# Designing a minibinder against phosphonoacetaldehyde hydrolase

The starting design was a 76-residue minibinder that laid two helices across a patch of helix, strand and loop on bacterial phosphonoacetaldehyde hydrolase. All structures and outcomes described here are computed predictions, and none has been tested by experiment.

Target sequence: MMPKLQCVIFDWAGTTVDYGAISPVKAFMQAFKSAGIEVTEEETRIPMGMLKRDHIKTMLAMPRIRDLWVDAYQKEPDEDDVERIYQSFEPSLFSVLEKCCDLKPYVLEAVELLRSQGIKIGSTTGYTASMMKVVTECAKKQGYEPDCLVTPEETDNLGRPFPYMIFRNMQKLGIKSVKHVMKIGDTLSDIKEAKHAGVFAVGVTQGSSIMGLSKDEWSALSIIEQDKLNMKAAITFYEAGADFVINSLADIQLAIKLFESRKKK

Starting binder: RKRRRERERNRRKIKIYEKQLEILYDFQEDLLKEYRKSKDEKAAKEFFEVDEIIKLVIRAILKAMEKMEEEERRER

Residues numbered above 200 below belong to the target, and the rest to the binder. At one end of the interface, binder L32, Y35, F47 and F48 covered a patch formed by target M231, I235 and Y238. Around it, D51 hydrogen-bonded to target Y238, R36 bonded to the backbone of target Y238 and E239, and K39 paired with E239. In the middle, K55 lay against target F244 and L254 and bonded to the backbone of V245. Further along, binder L21, Y25, I58, I61 and L62 met the target helix carrying Q253, L254, K257 and L258. Salt bridges joined binder E18, E22 and R59 to target K257, K263 and D251, respectively.

Each design was made from, and compared with, the best one so far, called the parent.

1. With D26->A/R59->K, predicted affinity was lower, and the parent was kept. Position 26 had no stable contact as either residue. R59 had formed a salt bridge with target D251 and leaned on L254, whereas lysine kept only the L254 contact. Binder L62 also lost touch with target K257. Arginine's longer reach and broader charged group may suit D251 better, though the two mutations were not tested apart.

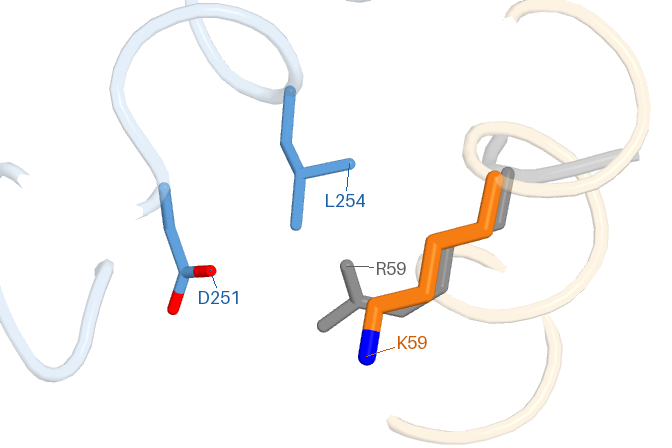
R59->K near target D251 and L254, with the old side chain in gray, the new one in orange and target residues in blue. Each close-up shows one of several predicted models, with close polar atoms joined by dashes; only those that persist from model to model count as bonds in the text.

2. F47->Y brought a large predicted loss and was dropped. Phenylalanine had rested against both I235 and Y238 of the target, but tyrosine held only Y238. The added hydroxyl probably fitted poorly in this nonpolar spot, where it would need both room and a hydrogen-bond partner.

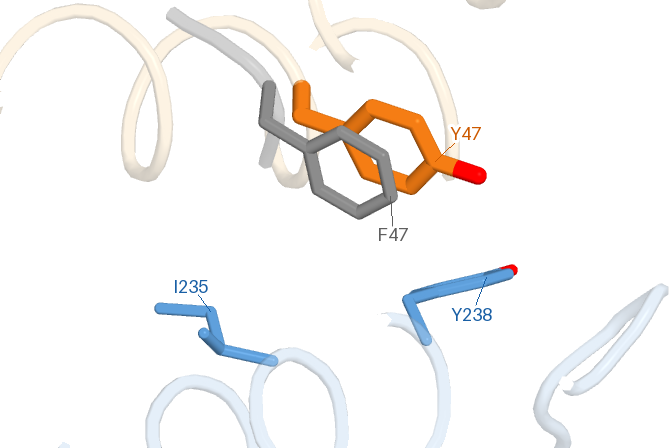
F47->Y beside target I235 and Y238.

3. The predicted effect of R36->Y was strongly negative, so arginine stayed. Its hydrogen bonds to the backbone of target Y238 and E239 gave way to a glancing contact with E239. Binder Y35 gained a hydrogen bond to E239, but L32 came off target Y238, F47 came off I235, and the E22 salt bridge to K263 broke. A rigid ring apparently could not replace a flexible donor that reached the backbone and may have steadied the nearby packing.

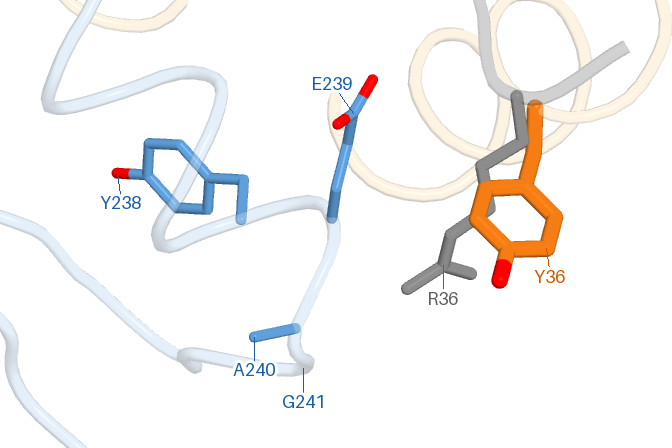
R36->Y with target Y238, E239, A240 and G241.

4. F48->Y gave a predicted gain, and this design became the parent. Phenylalanine had touched only target M231, while tyrosine spread over N230, M231 and A234. Binder K45 also settled against M231, and D26 formed a salt bridge with target K265 as E22 lost its own with K263. No hydrogen bond appeared for the hydroxyl, so broader coverage of the target helix is the likelier explanation. The same substitution thus had opposite effects at neighboring positions.

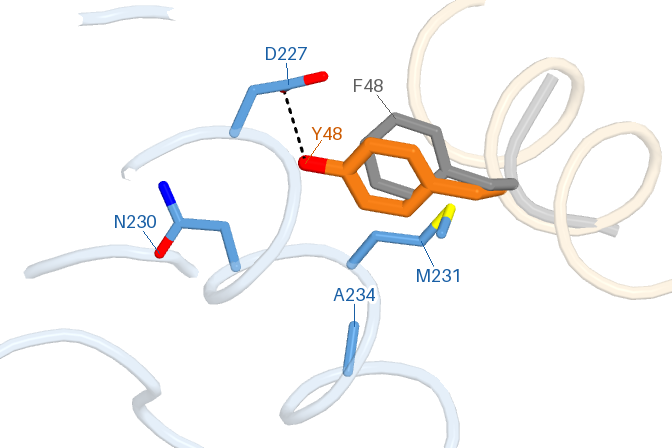
F48->Y among target D227, N230, M231 and A234.

5. E22->D left predicted affinity about the same and was not adopted. In this parent, E22 lay against target K265 and made a backbone hydrogen bond to it. The shorter aspartate had no lasting contact, which suggests that these interactions with the very end of the target chain were worth little.

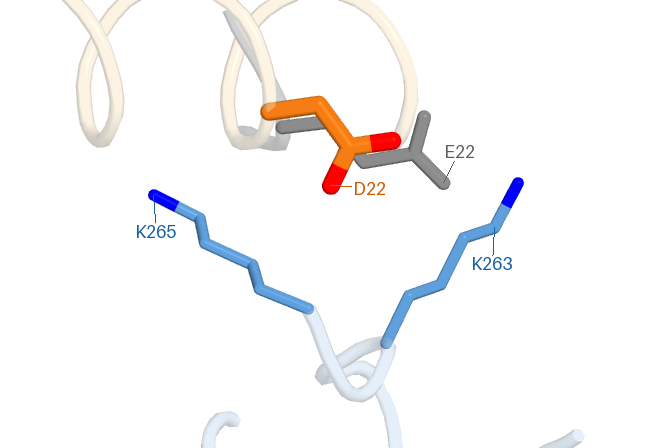
E22->D near target K263 and K265.

6. For K45->E/L62->V, the predicted effect was negative, and neither mutation was retained. Glutamate still touched target M231, and valine still reached Q253 and K257. The losses lay elsewhere: binder L21 left target L258, Y25 lost its hydrogen bond to the backbone of D243, and D26 parted from K265. A short, branched valine may have shifted how the helices sat, or glutamate may have been unwelcome near target D227.

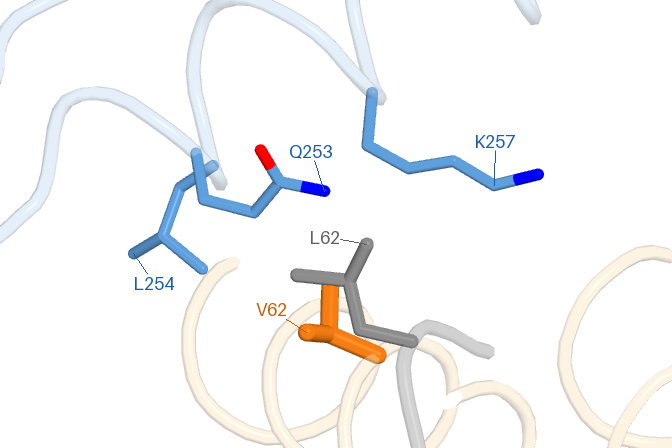
L62->V with target Q253, L254 and K257.

7. D26->E was neutral in its predicted effect, so the parent stood. The longer acid gave up the salt bridge to target K265, and binder L21 slipped off L258. As in design 5, a contact with the target's last lysine seemed dispensable.

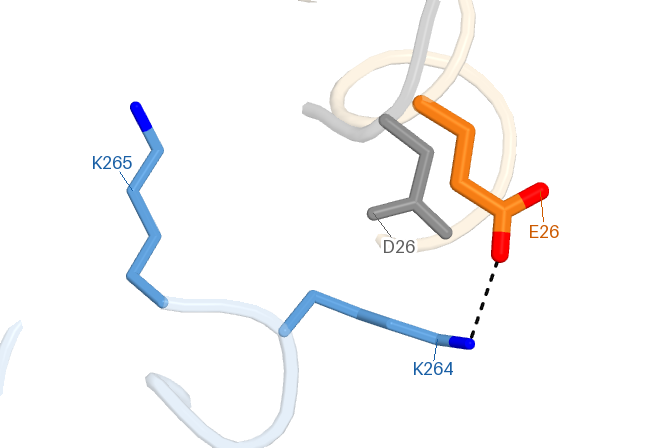
D26->E near target K264 and K265.

8. After K45->S, predicted affinity was essentially unchanged, and lysine stayed. Serine only grazed target M231, where the lysine chain had rested, while binder E29 picked up a salt bridge to K265. Either lysine's packing mattered little or the new pairing made up for it.

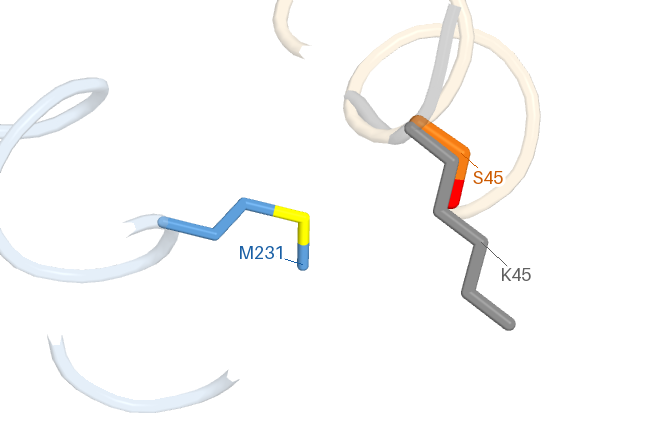
K45->S beside target M231.

9. L62->F made predicted affinity much lower and was discarded. Leucine had spanned target Q253 and K257, but phenylalanine met only Q253. Binder L21 again lost target L258, and Y25 lost its bond to the D243 backbone. The ring was probably too bulky here, disturbing the seating of the binder's other helix.

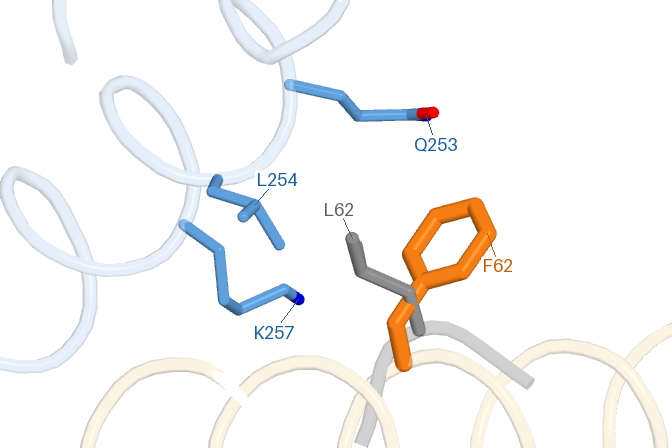
L62->F next to target Q253, L254 and K257.

10. Y25->E/I58->V produced no clear predicted change and was not carried forward. Glutamate lacked tyrosine's bond to the backbone of target D243 and scarcely reached L258. Isoleucine had contacted target F244, L254 and K257 in this parent, and the smaller valine let go of F244. The contacts do not explain why these losses were tolerated, but the result cautions against blaming designs 6 and 9 on the Y25 bond alone.

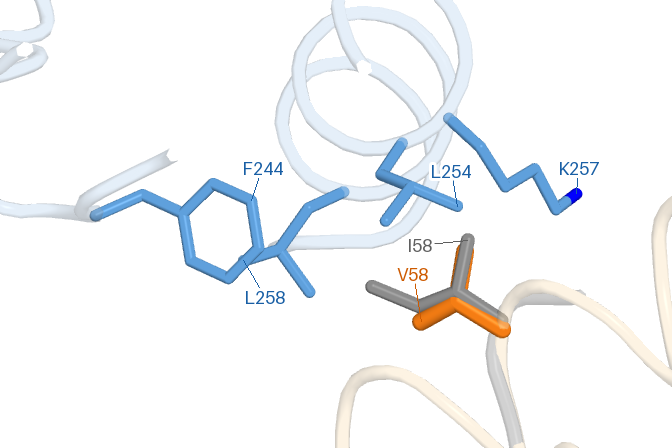
I58->V among target F244, L254, K257 and L258.

11. K45->G/L62->M resulted in a predicted loss, leaving the parent in place. Glycine hardly met target M231, while methionine preserved the contacts with Q253 and K257. Binder Y25 traded its bond to the D243 backbone for one to target S261, and I58 gained L258 as L21 lost it. Since serine had been tolerated at 45, lost packing there seems an unlikely cause. Glycine's tendency to weaken helices or methionine's different shape could have been responsible.

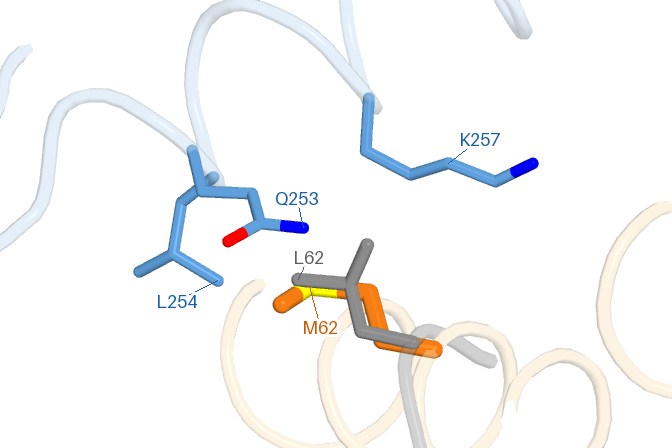
L62->M alongside target Q253, L254 and K257.

12. With K45->R/I58->L, predicted affinity was higher, and both mutations passed into the new parent. Arginine kept the contact with target M231 and added a salt bridge to D227. Leucine retained target F244, L254 and K257 and also reached L258. Longer reach toward an acid and a fuller fit in a hydrophobic patch are both plausible benefits, but neither mutation was tested alone.

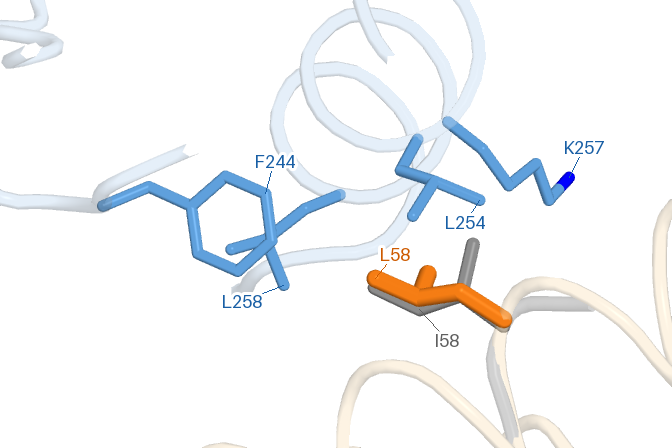
I58->L with target F244, L254, K257 and L258.

13. E22->D, made on the new parent, had no appreciable predicted effect and was set aside. This time E22 lay against target K263 and formed a salt bridge with it, and aspartate did both as well. Either length of acid appeared to serve.

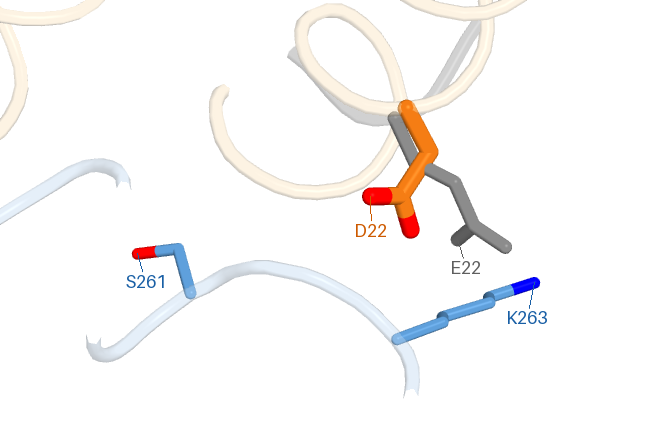
E22->D near target S261 and K263.

14. Q28->M yielded neither a predicted gain nor a loss, and the parent remained. Glutamine had only brushed target Y238, whereas methionine settled against the ring. Binder L21 lost target L258, however, so the new contact may have been offset or simply too minor to matter.

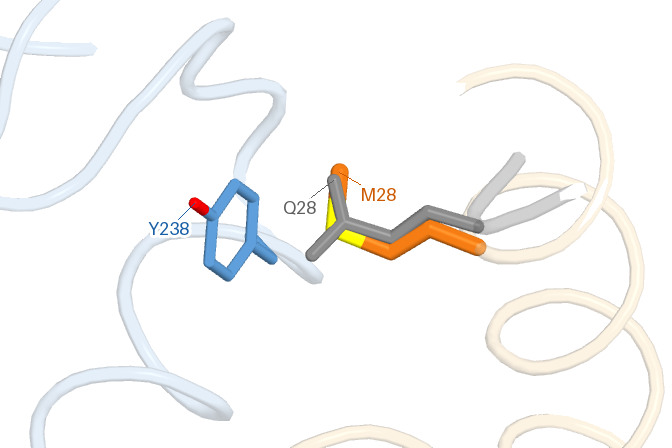
Q28->M beside target Y238.

The best design overall was design 12, carrying K45->R/F48->Y/I58->L. Its predicted affinity was higher than that of the starting design, and its interface was modelled with confidence.

Final binder: RKRRRERERNRRKIKIYEKQLEILYDFQEDLLKEYRKSKDEKAAREFYEVDEIIKLVLRAILKAMEKMEEEERRER

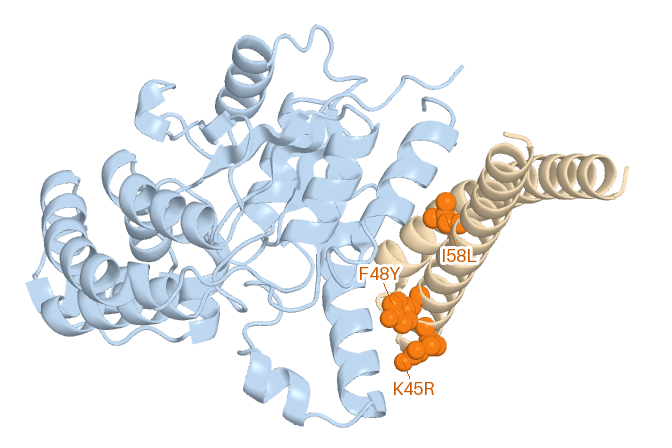
The final complex, with the target in pale blue, the binder in pale orange and the side chains that differ from the start as orange spheres.

Against this target, the predictions favor a binder that covers two largely nonpolar patches. On the helix running from target D227 to E239, they favor phenylalanine at binder position 47, tyrosine at 48, and arginine at 36 to bond with the backbone. Single mutations support each of these choices. Around target F244, L254, K257 and L258, they favor leucine at 58 and, on the Q253 side, at 62. Arginines at 45 and 59 supply salt bridges to target D227 and D251, though the evidence for 45, 58 and 59 comes from paired mutations.

The predictions argue against tyrosine at 36 or 47 and phenylalanine at 62, and less firmly against valine or methionine at 62 and lysine at 59. They show little to gain from adjusting the acids at 22 and 26, which face the target's lysine-rich tail.